# A nanobody against a Bacteroidota Rieske domain-containing protein

The target is a Rieske domain-containing protein from Bacteroidota.

Target sequence: MLIKIANSPEEINFNGEGIALVTLAGKQICIIRNGDNYYACSATCPHASGDLAKGYIDVLGNIVCPVHQYKFNLKNGRHTGGEPYFLKTYQVQNQKDGIFLII

Starting nanobody, numbered sequentially rather than by an antibody scheme: DVQLVESGGGLVQPGGSLRLSCAASESSFSSYRIAWYRQGPGEQRELVAVITSKGYTDYADSVKGRFTISRDNAKNMVYLLMSNLRPEDTAVYYCNRGQYGPWGQGTQVTVSS

The predicted pose of the binder on its target:
């Protein structure tokens, strides 16, 4: 399912870490801006349900949960330490007519 | 967008040290993640250090143990202290808010005997 989330990147309310929280189709989703790239993931950390919207992005581009500092790769959702926790990710499309999320 | 200004570069011998500065005029500077990048000749821009708004830091493996990023929110400054410099650290260094918004002029660091 393709959902338009903004008309332009400037309409997305990114915090100082480059993370924005949106609610779409009953899901809380983080939108992440890192350079020219956009990523999206569930806002709930799969380890202990921490709020990823309050986390940060490390030097390798992983999202870091603020509760236990678990790190997840935003391209594939895998825990970087190899534990069997997977973060749900979504594809973001940055088009001339808007920013779209594939759910 | 916030304009960031880099300074503190120069010519230094291998093993030497430099402190780079990143300045902004905007009062909201303390609420932003700030990162240092570098770009060597013919290379892509590389992220080397980040500092979050809450003060957490992270470093690329190539500079861990040698570079230290810090911030002084009262002065709206972020610093990169570079120690034990090597010729491969030669690059133009930039600070930015995550690769979006305008890039500054950068500051040249040259490590050469």
């Amino acid at each position: 399912m393709l959902i338009k989330i903004a008309n332009s990147p400037e309409e997305i309310n990114f915090n100082g870490e480059g993370i924005a929280l949106v609610t779409l189709a009953g899901k809380q989703i983080c939108i992440i801006r890192n350079g020219d790239n956009y990523y999206a993931c569930s806002a709930t950390c799969p380890h202990a349900s921490g709020d990823l919207a309050k986390g940060y992005i490390d030097v390798l581009g992983n999202i870091v949960c603020p509760v236990h500092q678990y790190k997840f790769n935003l391209k594939n959702g895998r825990h970087t330490g190899g534990e069997p926790y997977f973060l749900k990710t979504y594809q973001v499309q940055n088009q001339k007519d808007g920013i779209f999320l594939i759910i | 967008d916030v304009q960031l200004v880099e300074s503190g570069g120069g010519l230094v011998q291998p093993g030497g040290s430099l402190r780079l500065s990143c300045a902004a005029s905007e009062s909201s500077f303390s609420s932003y993640r700030i990162a240092w990048y570098r770009q060597g000749p013919g290379e892509q821009r590389e992220l080397v250090a980040v500092i979050t708004s809450k003060g957490y830091t992270d470093y690329a493996d190539s500079v861990k143990g040698r570079f230290t990023i810090s911030r002084d929110n009262a002065k709206n400054m972020v610093y990169l202290l570079m120690s034990n410099l090597r010729p491969e650290d030669t690059a133009v260094y930039y600070c930015n808010r995550g690769q979006y918004g305008p890039w500054g002029q950068g500051t040249q660091v040259t490590v050469s005997s």

All structures and binding effects described here are computed, not measured.

## Charged residues in CDR1 and CDR2

Trial 1. How does R33->Y in the binder change binding to the target?

Prediction: It erodes binding severely, leaving no reliable pose. In the baseline (the best design so far), binder R33 pairs backbone to backbone with target G16, lies against E17 and hydrogen-bonds to the I57 backbone. A rigid, neutral tyrosine probably cannot match arginine's reach or complement the acidic E17.

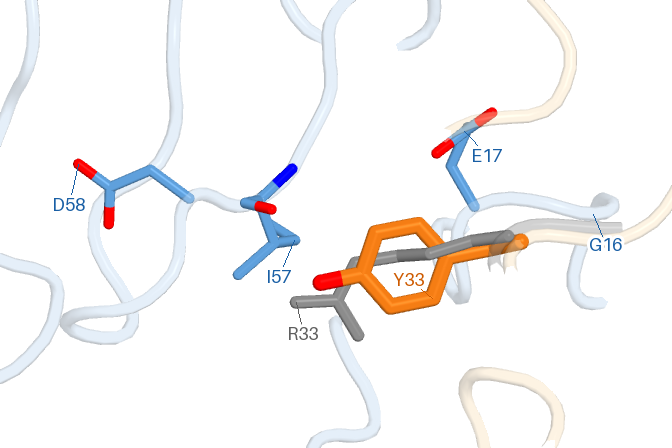
Binder R33->Y near target G16, E17 and I57, with the old side chain gray, the new one orange and target residues blue. Throughout, dashed lines are the polar contacts of just the one model drawn; the text counts only contacts that most of the models share.

Trial 2. What is D58->N in the binder likely to do to binding?

Prediction: Likely diminish it sharply, with no convincing complex. Binder D58 touches target D58 and V59 and hydrogen-bonds to the V59 backbone. Asparagine removes a close pairing of like charges, but the carboxylate's hydrogen bond may be worth more than that repulsion costs.

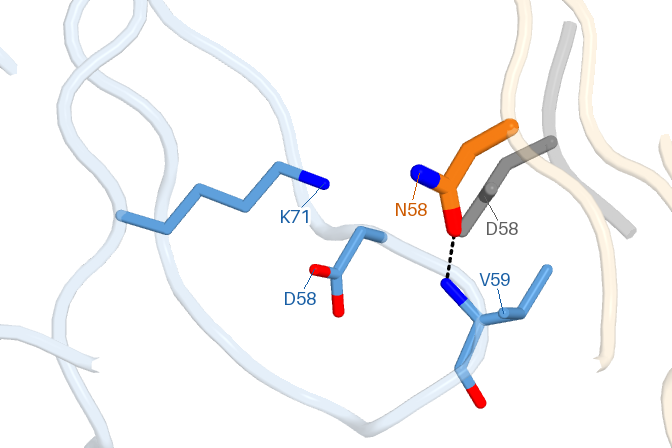
Binder D58->N near target D58, V59 and K71.

## CDR3

Trial 3. Following Y100->D, how does the binder compare with the baseline?

Prediction: It binds far worse, and its placement becomes uncertain. Binder Y100 rests against target R33. Aspartate could in principle pair with that arginine, but the ring's broad surface seems more useful.

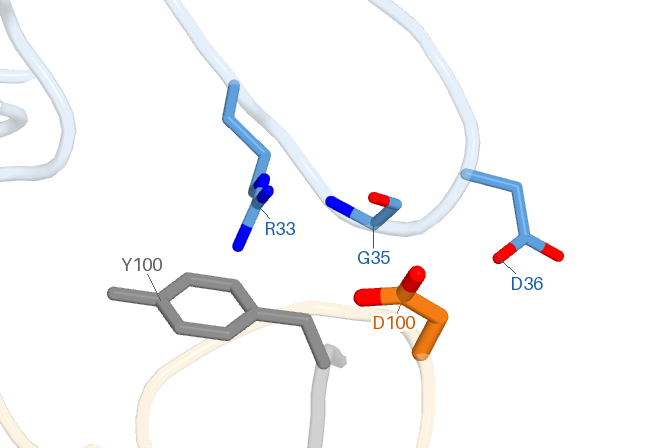
Binder Y100->D near target R33, G35 and D36.

Trial 4. A colleague thinks the binder's Q99->W variant binds more poorly than the baseline. Is that true?

Prediction: No, it binds more strongly. Glutamine touches only target G35, whereas tryptophan lies against F14, G18 and R33 and forms a backbone hydrogen bond with R33. Its large ring plausibly covers surface that glutamine leaves bare. W99 joins the baseline.

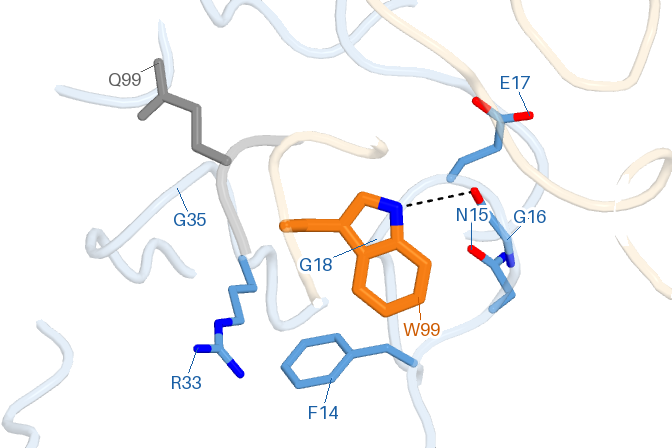
Binder Q99->W near target F14, G18, R33 and G35.

Trial 5. Briefly, how does W99->L in the binder change binding?

Prediction: It leaves binding about as is. Leucine gives up tryptophan's contacts with target F14, G18 and R33, and takes over the backbone hydrogen bond to target G35 from binder G98. The loop may compensate by settling differently. The baseline keeps W99.

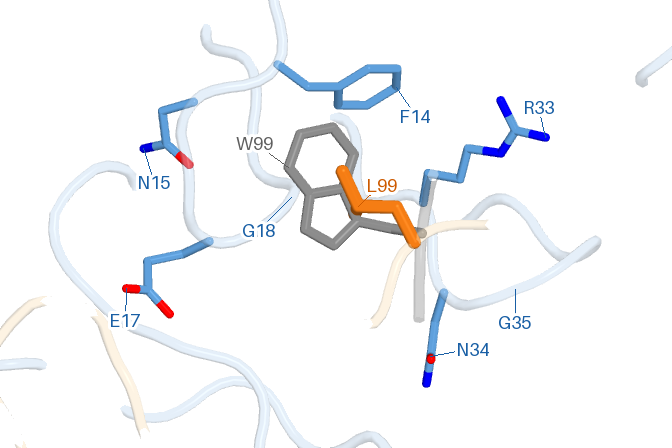
Binder W99->L near target F14, G18, R33 and G35.

## CDR2

Trial 6. What is D58->R in the binder likely to do to binding?

Prediction: Likely weaken it greatly, with no dependable pose. Arginine could attract target D58, but it is much longer than aspartate and cannot accept a hydrogen bond from the target V59 backbone. As with asparagine, relieving the repulsion appears insufficient.

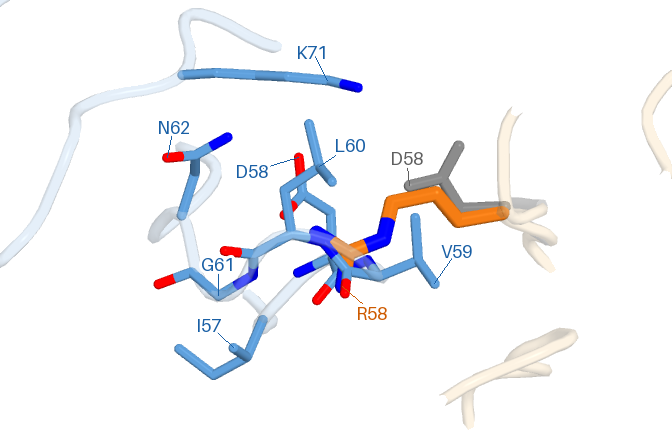
Binder D58->R near target D58, V59 and K71.

Trial 7. After S53->T, how does the binder measure up to the baseline?

Prediction: It binds better. Threonine keeps both of serine's hydrogen bonds to target E17, one from the backbone and one from the side chain, and adds contact with target G16. The extra methyl group probably supplies packing while the hydroxyl keeps its role. T53 is carried forward alongside W99.

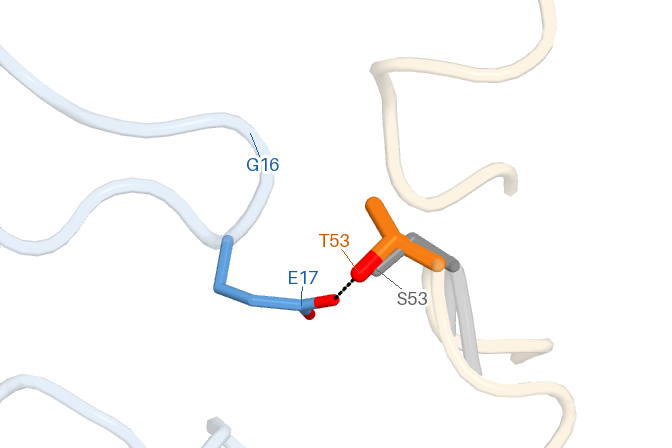
Binder S53->T beside target G16 and E17.

Trial 8. Is a colleague correct that Y59->W in the binder weakens binding?

Prediction: Yes, it binds worse. Both rings only graze target V59, so the contacts do not explain the loss. The baseline keeps binder Y59.

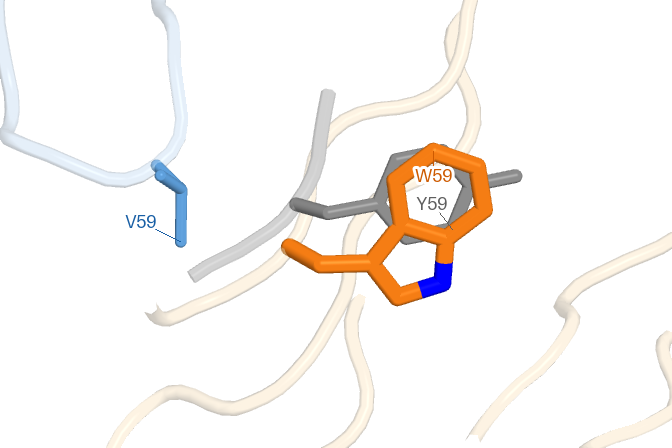
Binder Y59->W near target V59.

Trial 9. In short, what does V50->P in the binder do to binding?

Prediction: It erodes binding badly, and no trustworthy pose emerges. Binder V50 sits against target V59, a natural hydrophobic pairing. Proline lacks a backbone NH and may distort the strand leading into CDR2.

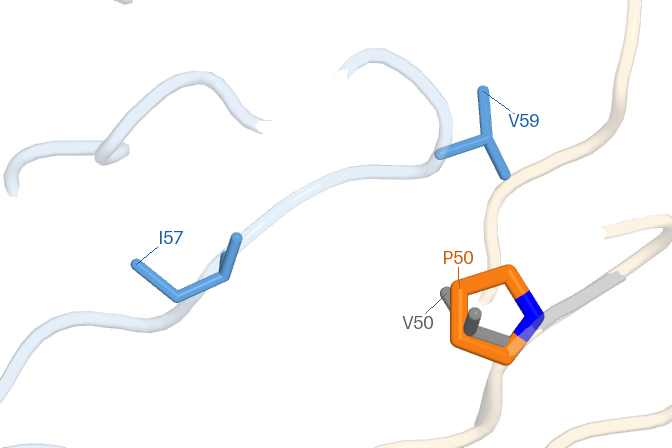
Binder V50->P near target I57 and V59.

Trial 10. What effect is Y56->H in the binder likely to have?

Prediction: Likely little or none. Histidine leans on target Y56 just as the binder's tyrosine does, suggesting that the larger ring and its hydroxyl are dispensable. The baseline is unchanged.

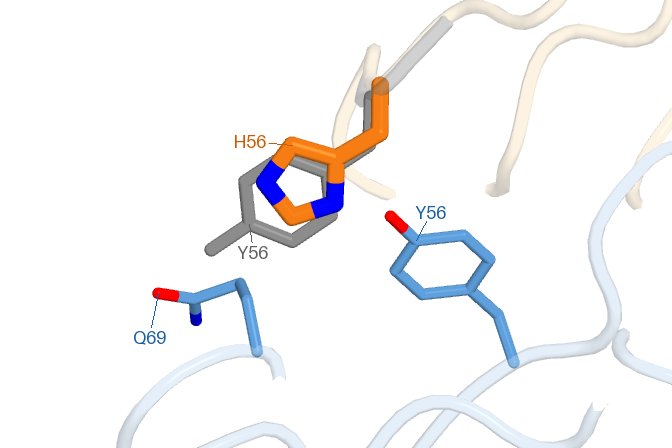
Binder Y56->H near target Y56 and Q69.

Trial 11. Following D58->R, now with T53 in place, how does the binder compare with the baseline?

Prediction: It binds far worse, again without a credible pose. Binder D58 still touches target V59 and hydrogen-bonds to its backbone, and the gain at position 53 apparently cannot make up for replacing it.

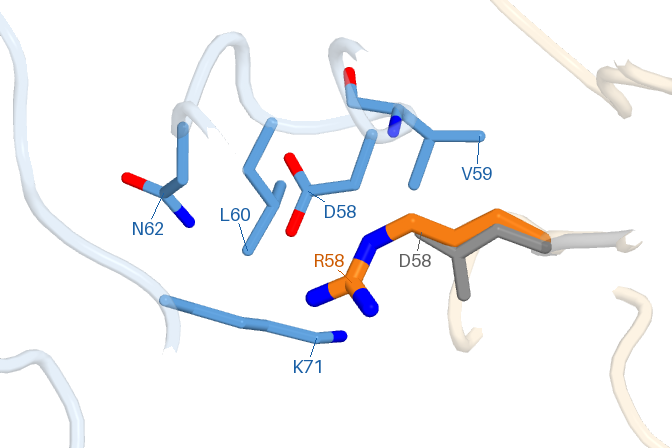
Binder D58->R near target D58, V59 and N62.

Trial 12. A colleague expects the binder's Y56->I variant to bind more poorly than the baseline. Do you agree?

Prediction: No, it binds more strongly. The partner is still target Y56, so the contacts alone do not account for the gain. A compact, nonpolar side chain may fit against that ring better than tyrosine or histidine does. I56 joins W99 and T53 in the baseline.

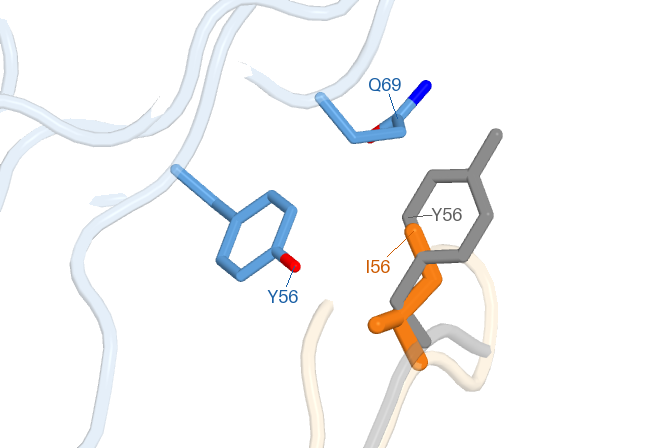
Binder Y56->I near target Y56 and Q69.

## Across the three loops

Trial 13. Briefly, how does R33->P in the binder's CDR1 change binding?

Prediction: It erodes binding heavily, leaving the pose unresolved. Binder R33 touches target E17 and I57 and hydrogen-bonds to the backbones of G16 and I57. Proline has neither a long, charged side chain nor a backbone NH. Together with the tyrosine result, this suggests that arginine itself matters.

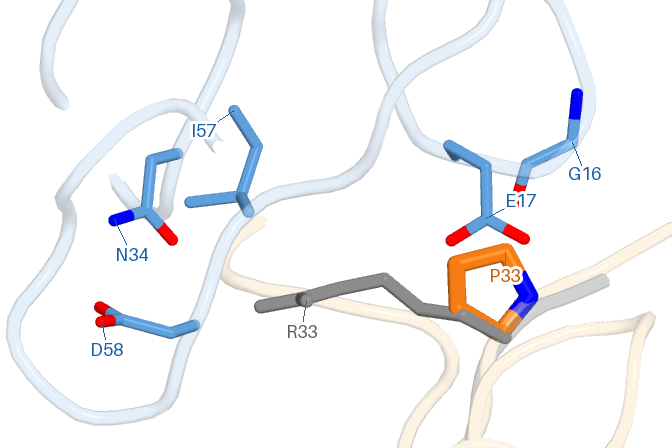
Binder R33->P near target G16, E17 and I57.

Trial 14. What is G101->E in the binder's CDR3 likely to do to binding?

Prediction: Likely nothing much. Neither residue makes lasting contact with the target, which probably explains why the added charge is tolerated. The baseline keeps G101.

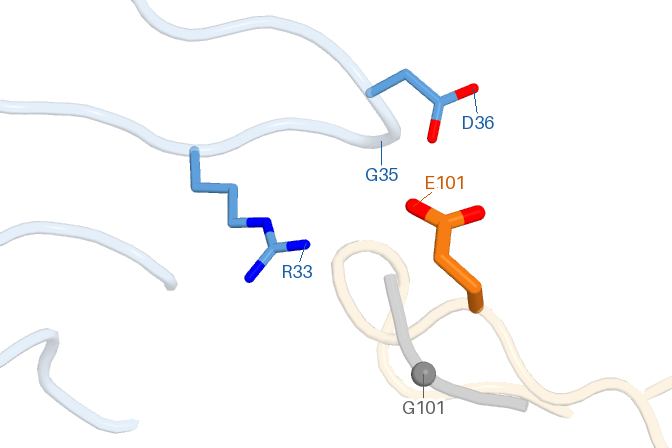
Binder G101->E with target R33, G35 and D36.

Trial 15. With T52->S in CDR2, how does the binder compare with the baseline?

Prediction: It binds far worse. Threonine touches target E17 and Y56, while serine retains only Y56. Other contacts shift too: binder W99 trades target E17 for F14, binder T53 gains packing on E17, and binder V50 meets target V59. The methyl group at position 52 may help seat E17, and the new contacts do not offset its loss.

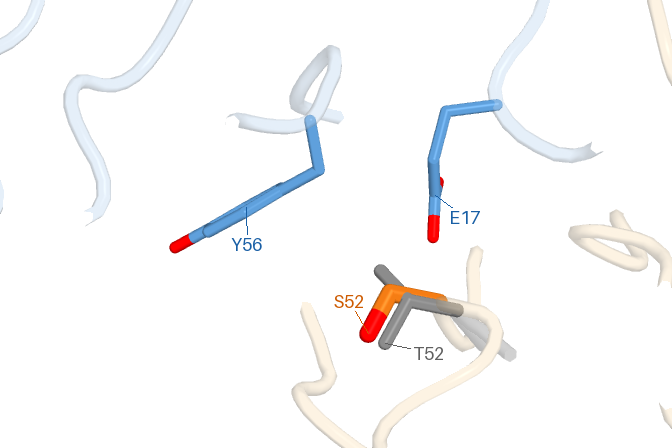
Binder T52->S beside target E17 and Y56.

Trial 16. Is it true, as a colleague thinks, that the binder's W99->I variant binds more poorly than the baseline?

Prediction: Yes, it binds worse. In this baseline, W99 spans target G16, E17, G18 and R33. Isoleucine keeps its packing only on G16 and G18, though it adds a backbone hydrogen bond with R33. Since leucine was tolerated in an earlier baseline, size alone is an unlikely explanation, and isoleucine's branching next to the backbone may contribute. W99 stays.

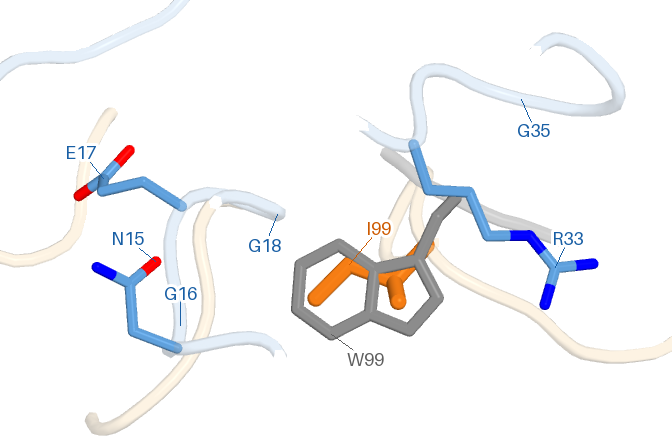
Binder W99->I near target G16, E17, G18 and R33.

## The whole interface

The best design carries S53->T + Y56->I + Q99->W. It is predicted to bind far better than the starting nanobody, with moderate confidence in the modelled interface.

Final sequence: DVQLVESGGGLVQPGGSLRLSCAASESSFSSYRIAWYRQGPGEQRELVAVITTKGITDYADSVKGRFTISRDNAKNMVYLLMSNLRPEDTAVYYCNRGWYGPWGQGTQVTVSS

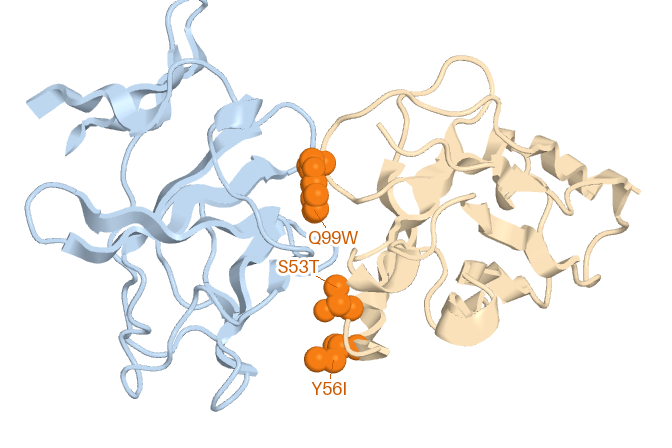
The final complex, with the target pale blue, the binder pale orange and the side chains that differ from the start as orange spheres.

Around the target's G16–E17 loop, the predictions favor arginine at binder position 33, which also reaches target I57, and threonines at 52 and 53, where the methyl groups appear to matter. Along target Y56–V59, they favor isoleucine at binder position 56 and aspartate at 58 despite the nearby like charge, with binder L47 resting on target V59. In CDR3, they favor a broad tryptophan at 99 covering target G16–G18 and R33, with leucine a possible alternative, while binder G98 and Y100 meet target G35.

The substitutions they disfavor in the binder are tyrosine or proline at 33, proline at 50, serine at 52, asparagine or arginine at 58, tryptophan at 59, isoleucine at 99 and aspartate at 100. Overall, the modelled target rewards well-fitted nonpolar packing that preserves the existing hydrogen bonds, and neither attempt to pair opposite charges, at binder position 58 or 100, pays off.